Q: How does a small helical binder grip a patch of greasy side chains while also satisfying the charged and polar groups scattered among them? That is the problem at this site on SecB, a subunit of the bacterial preprotein translocase.

The target sequence is: MQSASFSIINYQFDEVYINLHNYKEGDLGILFTTKGVFQKDKKVFELIFSVSLQHENTEPFVRINCKGLFEFKNVETIEDIPDFFYKNSIAILFPYVRAYISLVTTQANVPGIILPTYNLSSLEEKLRNNTTEA

The starting design, a 67-residue minibinder, is: SRLWRRLRRLRRQARRVGGKKGAQALDILDFAEAIIEEAERTGQMTEEVRDEIDLVFDHVQEELDAQ

Computed backbone of the complex, before any changes:
């Protein structure tokens, strides 16, 4: 029996929101979400990684979505997806998201923001809980 | 182990490549290291898991080779 495998097809930052009217000085809040859609017939997994930056009691001044596309071999249903895919896909995608946030904030000429390494287990859990089959 | 040896080789290559690509590769490799450490600590490191982590390394390798 051949083992299931994946590879990344591409990634895109397909939604970007910046509103510096919401930018304040003070403690920064960073909100992450992960969501997945497995397209069974194409054997493609769409990972949507969202980040919002906001200060306490304000609206976000940056919000972005990153969409990563992963293709599988030897996967027929969502239950066949390898257990470590949910960690490994985030490991691939998070660094691109971190770099993009740094780029966007620096180019907006506000103090650059480098996303801290977030708890990988928490992101993995969110992805598993928010993954659906289409 | 083969994962640890491959991690070291890819880190050296990423440092040689440098720039934005090198830095992003090193960041991915730091996440992969954390995954390896947790899998070993929790007794989850099977040959199948090693093969899955190798796919992350394959991606890093492809990115570094695309120079």
């Amino acid at each position: 029996m051949q083992s299931a495998s994946f590879s990344i097809i591409n990634y895109q930052f397909d939604e970007v929101y910046i509103n510096l009217h919401n930018y304040k000085e003070g403690d920064l809040g960073i909100l992450f979400t992960t969501k997945g859609v497995f397209q069974k017939d194409k054997k493609v997994f769409e990972l949507i990684f969202s980040v919002s930056l906001q200060h306490e009691n304000t609206e976000p001044f940056v919000r972005i979505n990153c969409k990563g596309l992963f293709e599988f071999k030897n996967v027929e249903t969502i239950e066949d997806i390898p257990d470590f895919f949910y960690k490994n896909s985030i490991a691939i995608l998070f660094p691109y998201v971190r770099a993009y946030i740094s780029l966007v904030t620096t180019q907006a000429n506000v103090p650059g923001i480098i996303l801290p390494t977030y708890n990988l287990s928490s992101l993995e859990e969110k992805l598993r809980n928010n993954t659906t089959e289409a | 182990s083969r994962l640890w040896r491959r991690l070291r080789r890819l880190r050296r290559q990423a440092r040689r490549v440098g720039g934005k690509k090198g830095a992003q590769a090193l960041d991915i490799l730091d996440f992969a290291e954390a995954i390896i450490e947790e899998a070993e600590r929790t007794g989850q490191m099977t040959e199948e898991v090693r093969d899955e982590i190798d796919l992350v390394f394959d991606h890093v390798q492809e990115e570094l080779d695309a120079q």

A: The binder lays its second and third helices across a mostly helical surface. There the target offers nonpolar side chains such as F84, I92, F94, P95 and L120, alongside K87, N88, Y96 and R98, while a strand adds S5, F6 and I8. All the structures and binding effects discussed here are inferred by computation, not observed.

Q: What does E52G do to the binder?

A: E52, in helix 3, rests against the target's P82 and F84. It hydrogen-bonds to the backbone of F84, and its own backbone bonds to the target's N88. With glycine, computed binding goes down sharply. No reliable bound structure emerges, so the cause is uncertain, though this particular design may depend on the glutamate's contacts.

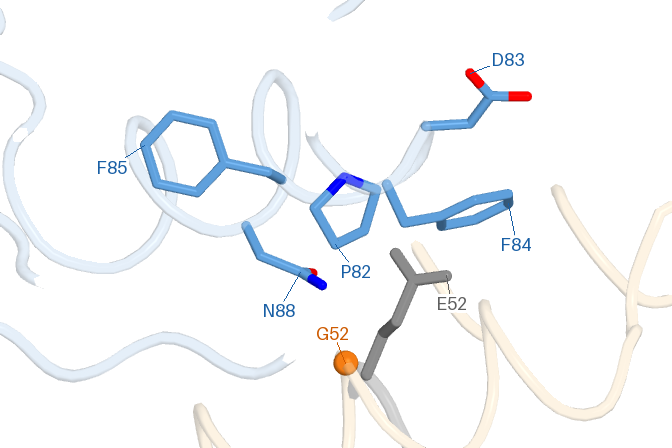
E52G is overlaid on the earlier pose near target P82, F84 and N88, with the old side chain gray, the new residue orange and target residues blue. In every panel, a dashed line is a polar contact in that particular model; a bond that most other predictions lack is treated as absent in the text.

Q: What about E38I?

A: The binder's E38, in helix 2, only grazes the target's S121. Isoleucine is predicted to be very harmful, leaving the binder's placement unresolved. So faint a contact does not explain so large an effect.

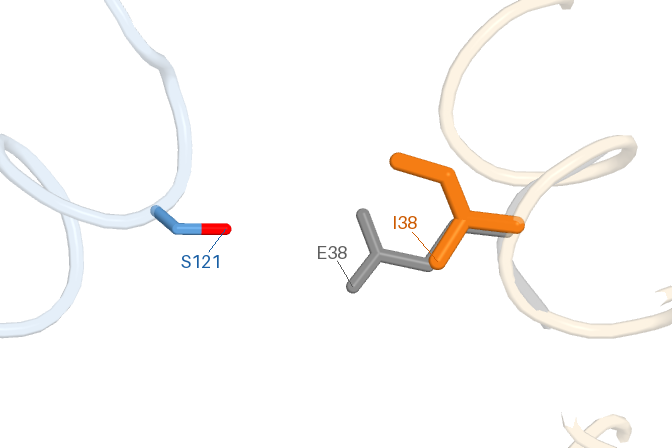
E38I is overlaid on the earlier pose beside target S121.

Q: How does D27S fare?

A: D27, on the binder's second helix, lies against the target's P95 and forms a salt bridge with its R98. The variant underperforms badly in silico and has no dependable pose. Serine is short and neutral, so the lost charge pairing is a likely cause.

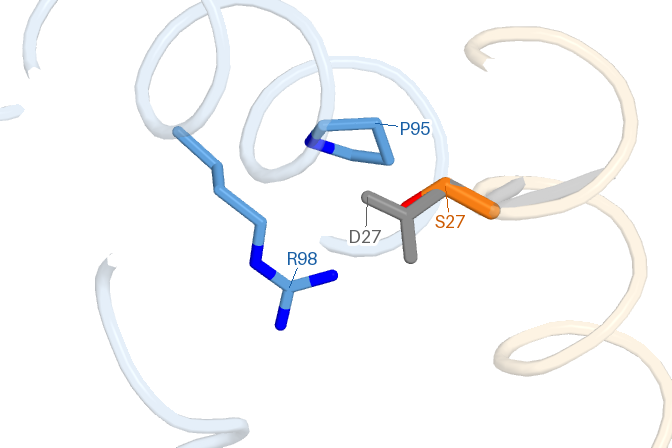
D27S is superimposed on the earlier pose with target P95 and R98.

Q: And E52N?

A: This replaces the binder glutamate that touches the target's P82, F84 and N88. It is predicted to impair binding severely, and no clear complex results. Asparagine can form hydrogen bonds, but it may be too short to reproduce the glutamate's fit.

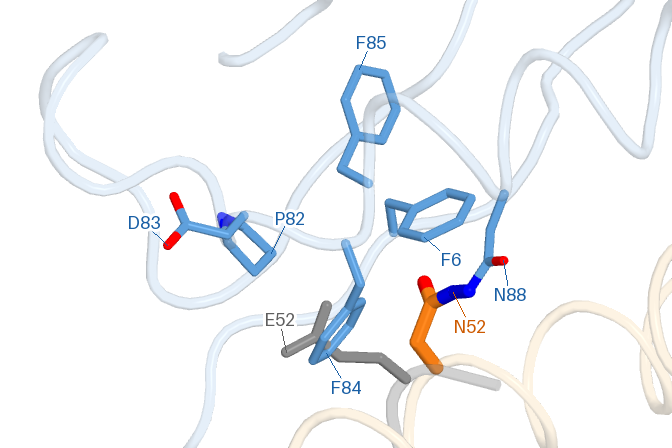
E52N is shown among target F6, P82, F84 and N88.

Q: What happens with H59M?

A: The binder's H59, in helix 3, contacts the target's I8 and I92 and hydrogen-bonds to its Y96. Computed binding falls steeply, and the new contacts cannot be read with confidence. Methionine could supply nonpolar bulk, but probably cannot replace the ring's shape or its hydrogen bond.

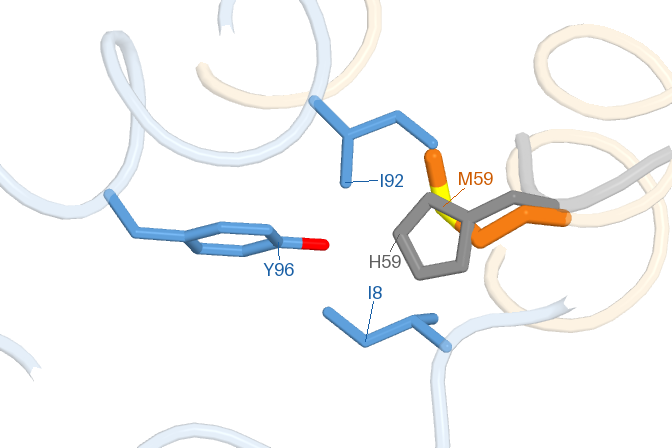
H59M is overlaid on the earlier pose near target I8, I92 and Y96.

Q: What does an aromatic ring do in D27F?

A: It displaces the binder aspartate that meets the target's P95 and R98, and is predicted to be strongly harmful. The docking becomes uncertain. Aromatic rings often stack well on proline, but any such gain apparently cannot repay the loss of the salt bridge.

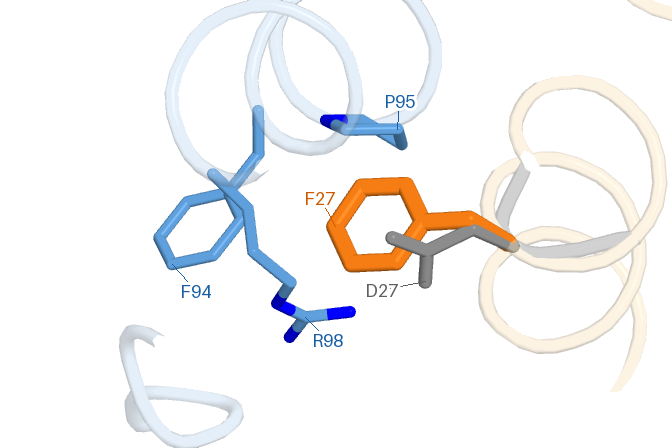
D27F is placed on the earlier pose beside target F94, P95 and R98.

Q: And an amide, in D27Q?

A: Again the aspartate paired with the target's R98 is removed, and computed binding goes far down, with no trustworthy pose. Glutamine is polar but uncharged, which suggests that the ability to hydrogen-bond is not enough here.

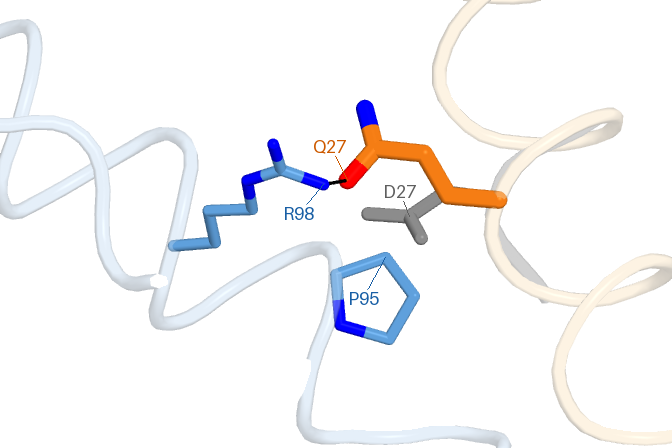
D27Q appears next to target P95 and R98.

Q: How about E52P?

A: The binder's E52 uses its side chain against the target's F84 and its backbone toward N88. The proline variant greatly underperforms in silico and finds no settled position. Proline removes the acid and the backbone NH, so it may distort helix 3 as well as give up contacts.

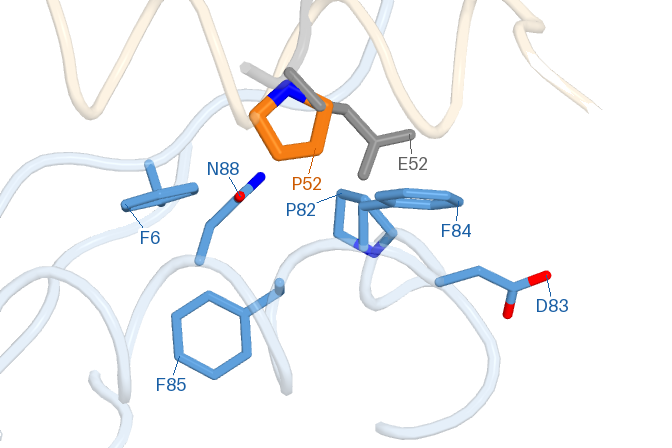
E52P is overlaid on the earlier pose near target P82, F84 and N88.

Q: What is the effect of I35D?

A: I35, in the binder's second helix, nestles among the target's F84, K87 and L120. Aspartate is predicted to impair binding heavily, and the complex is poorly defined. Even with a lysine nearby, putting a charge between two hydrophobic side chains is probably costly.

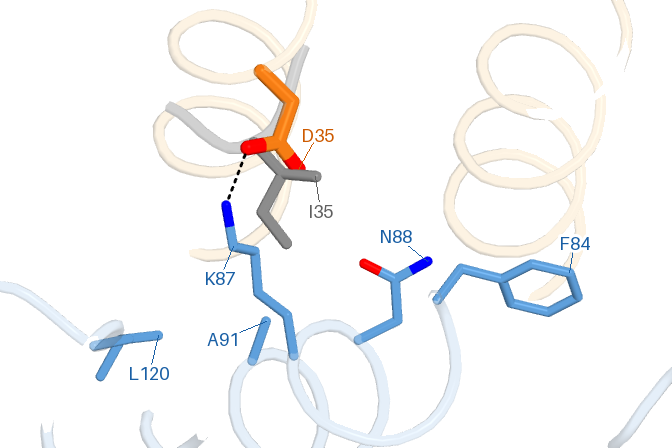
I35D is shown with target F84, K87 and L120.

Q: What about Q24W?

A: The binder's Q24, also in helix 2, leans on the target's Y96. With tryptophan, computed binding drops a long way. There is no reliable structure to inspect, but the broad, rigid ring system may be too large for the space.

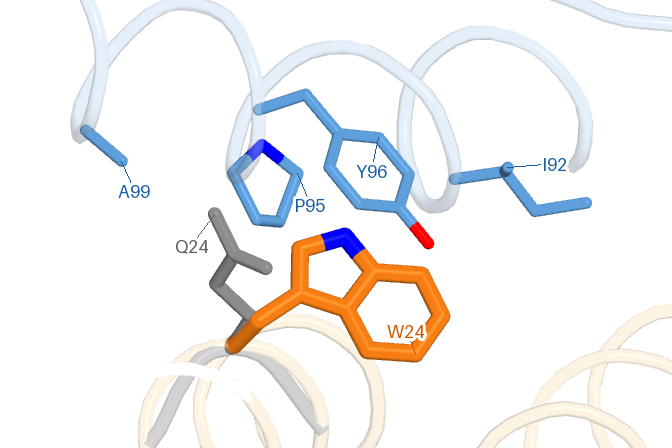
Q24W is superimposed on the earlier pose near target P95, Y96 and A99.

Q: How does F31L compare?

A: F31 reaches from the binder's second helix into a cluster formed by the target's A91, F94, P95 and L120. Leucine is predicted to be very harmful, and no convincing pose remains. It is hydrophobic too, so the missing quality is probably the size or flat shape of the ring.

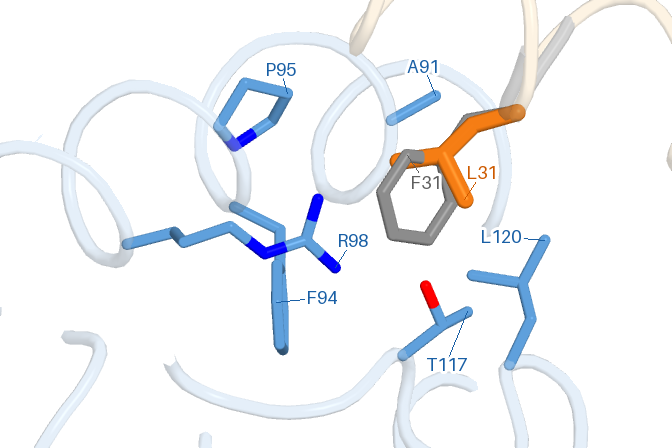
F31L is overlaid on the earlier pose among target A91, F94, P95 and L120.

Q: And D27P?

A: The binder gives up the aspartate that sits on the target's P95 and pairs with R98. This variant underperforms by a wide margin in silico, its placement unclear. It lacks the negative charge, like the other replacements here, and proline may also bend helix 2.

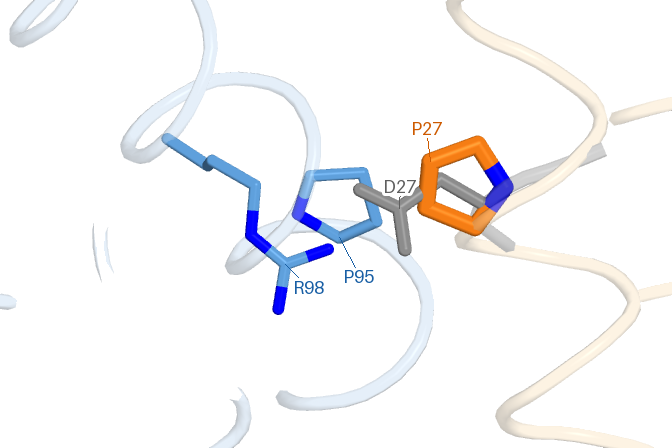
D27P is placed on the earlier pose with target P95 and R98.

Q: What does E38Q do?

A: It turns the binder glutamate that brushes the target's S121 into a neutral amide of similar size. Computed binding goes down drastically, without a dependable complex. Since isoleucine also removes the charge, an electrostatic role is possible, but the contacts do not establish one.

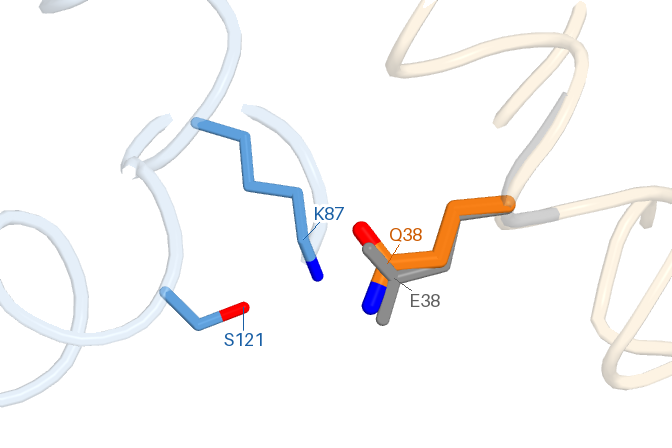
E38Q is overlaid on the earlier pose near target K87 and S121.

Q: What happens with K20L?

A: The binder's K20, early in helix 2, has no consistent contact with the target. Leucine is predicted to improve binding over the starting design, so this variant becomes the best design so far and K20L is carried forward. L20 just brushes the target's A99. A nonpolar residue may suit that edge, or the binder's own helix, but this light touch hardly explains the gain.

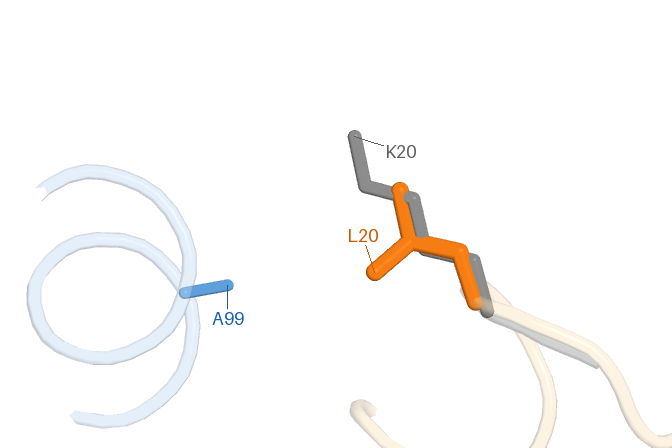
K20L is shown beside target A99.

Q: On that background, what does L55I do?

A: L55, in the binder's third helix, lies against the target's strand residues S5 and F6. The variant underperforms the best design so far in silico, so leucine stays. Isoleucine still touches both residues. Elsewhere, the binder's E52 gains a hydrogen bond to the backbone of target F85, while the binder's I28 loses contact with target I92. Branching closer to the backbone may shift the helices at the expense of that packing.

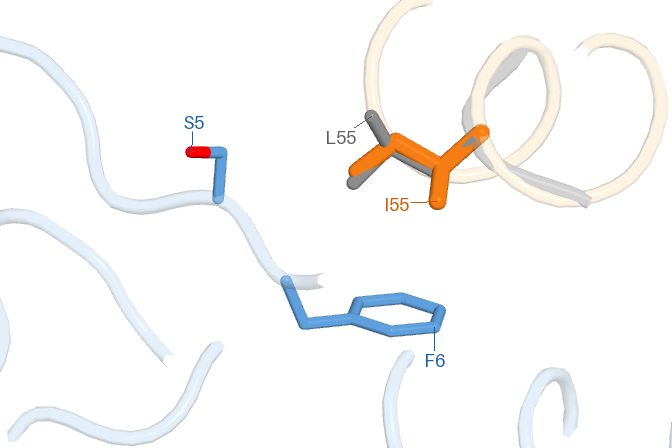
L55I appears with target S5 and F6.

Q: How about V49W?

A: The binder's V49, in helix 3, touches the target's F84. Tryptophan is predicted to impair binding severely and is not kept. The pose is uncertain, but so large a side chain plausibly crowds F84.

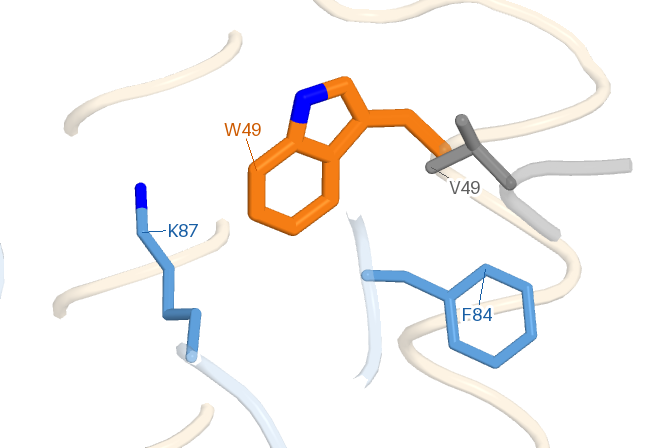
V49W is shown near target F84 and K87.

Q: And E52V?

A: With K20L in place, the binder's E52 still engages the target's P82, F84 and N88. Valine sends computed binding far down and leaves no credible pose. It cannot make the glutamate's side-chain hydrogen bond, and its branched shape may fit poorly this close to the target.

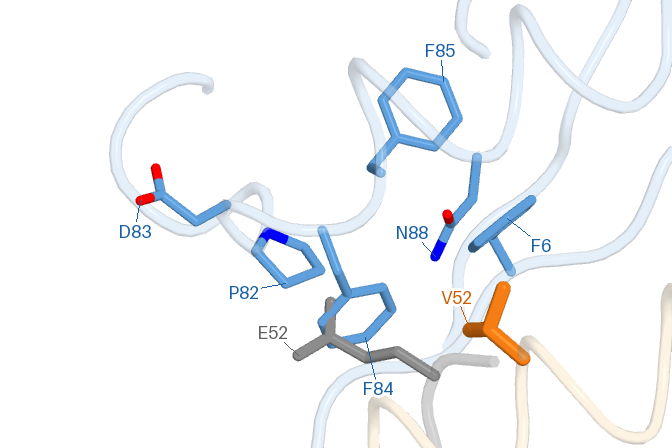
E52V is shown among target F6, P82, F84 and N88.

Q: What does E52G do when K20L is present?

A: It removes the same side chain from the target's P82 and F84. This time computed binding goes up, and the variant with both mutations becomes the best design so far. G52 keeps the backbone hydrogen bond to target N88. The target's F84 changes partners, losing the binder's I35, A39 and V49 and gaining its E48 and L55. Glycine may leave room for this repacking in a way that valine does not. The same mutation is predicted to be very harmful in the starting design, so its effect depends on K20L, although the contacts do not show why.

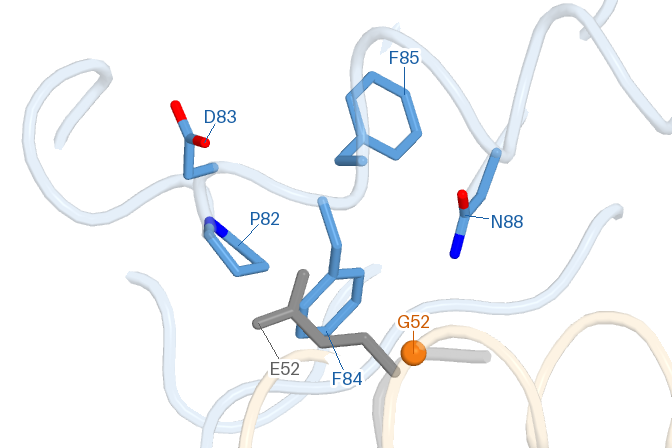
E52G is shown with target P82, F84, F85 and N88.

Q: What about Q24I?

A: In the best design so far, the binder's Q24 touches the target's Y96 and A99. The isoleucine variant outperforms that design in silico, and the mutation is kept. I24 retains both contacts and adds the target's P95. A compact hydrophobic side chain probably matches this surface better than an amide does. Tryptophan may be too bulky, though its result comes from a different background.

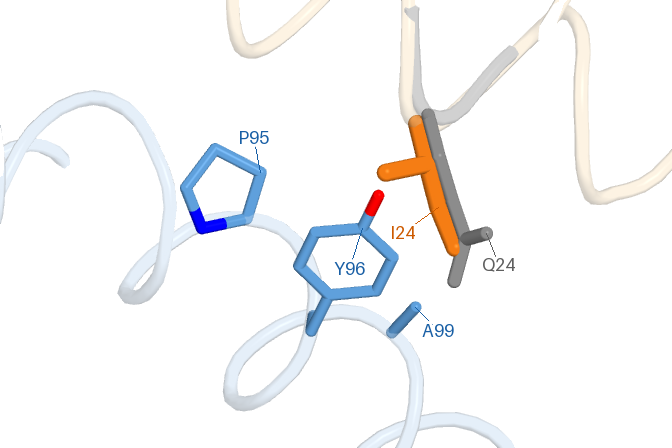
Q24I appears against target P95, Y96 and A99.

Q: Which design comes out best overall?

A: The one carrying K20L, Q24I and E52G. Its predicted binding is far better than that of the starting design, and its interface is modelled with confidence.

Its sequence is: SRLWRRLRRLRRQARRVGGLKGAIALDILDFAEAIIEEAERTGQMTEEVRDGIDLVFDHVQEELDAQ

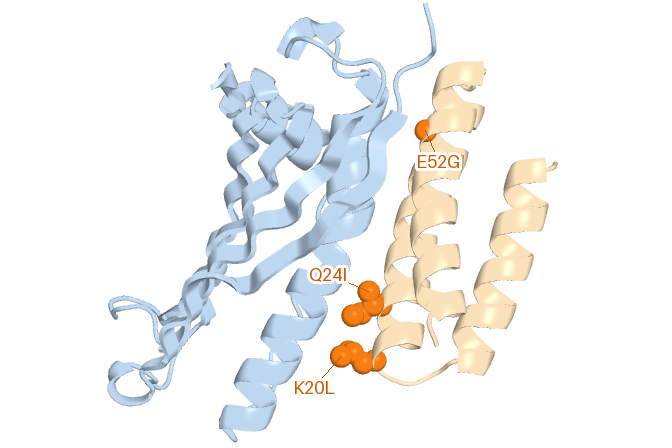
The whole final complex is shown with the target pale blue, the binder pale orange and the side chains that differ from the start as orange spheres.

Q: So what does this target want from a binder?

A: The predictions favor a closely fitted hydrophobic face with a few specific polar partners. On the binder's second helix, that means a compact nonpolar residue at 24 against target P95, Y96 and A99, aspartate at 27 for target R98, and phenylalanine at 31 among target A91, F94, P95 and L120. The binder's I35 covers target K87 and L120, and its I28, never varied, covers target I92, P95 and Y96. At the margins, leucine at 20 and glutamate at 38 are favored for less evident reasons.

On the third helix, they favor leucine at 55 against target S5, F6 and F84, and histidine at 59 bonded to target Y96. The binder's V56, also unvaried, rests on target N88 and I92. Glycine at 52 is favored only alongside K20L, so a mutation's value needs judging in its own background.

They disfavor removing the charge at binder position 27 or 38, adding one at 35, shrinking 31 to leucine, or placing tryptophan at 24 or 49. The same goes for isoleucine at 55, methionine at 59, asparagine or valine at 52, and proline at 27 or 52.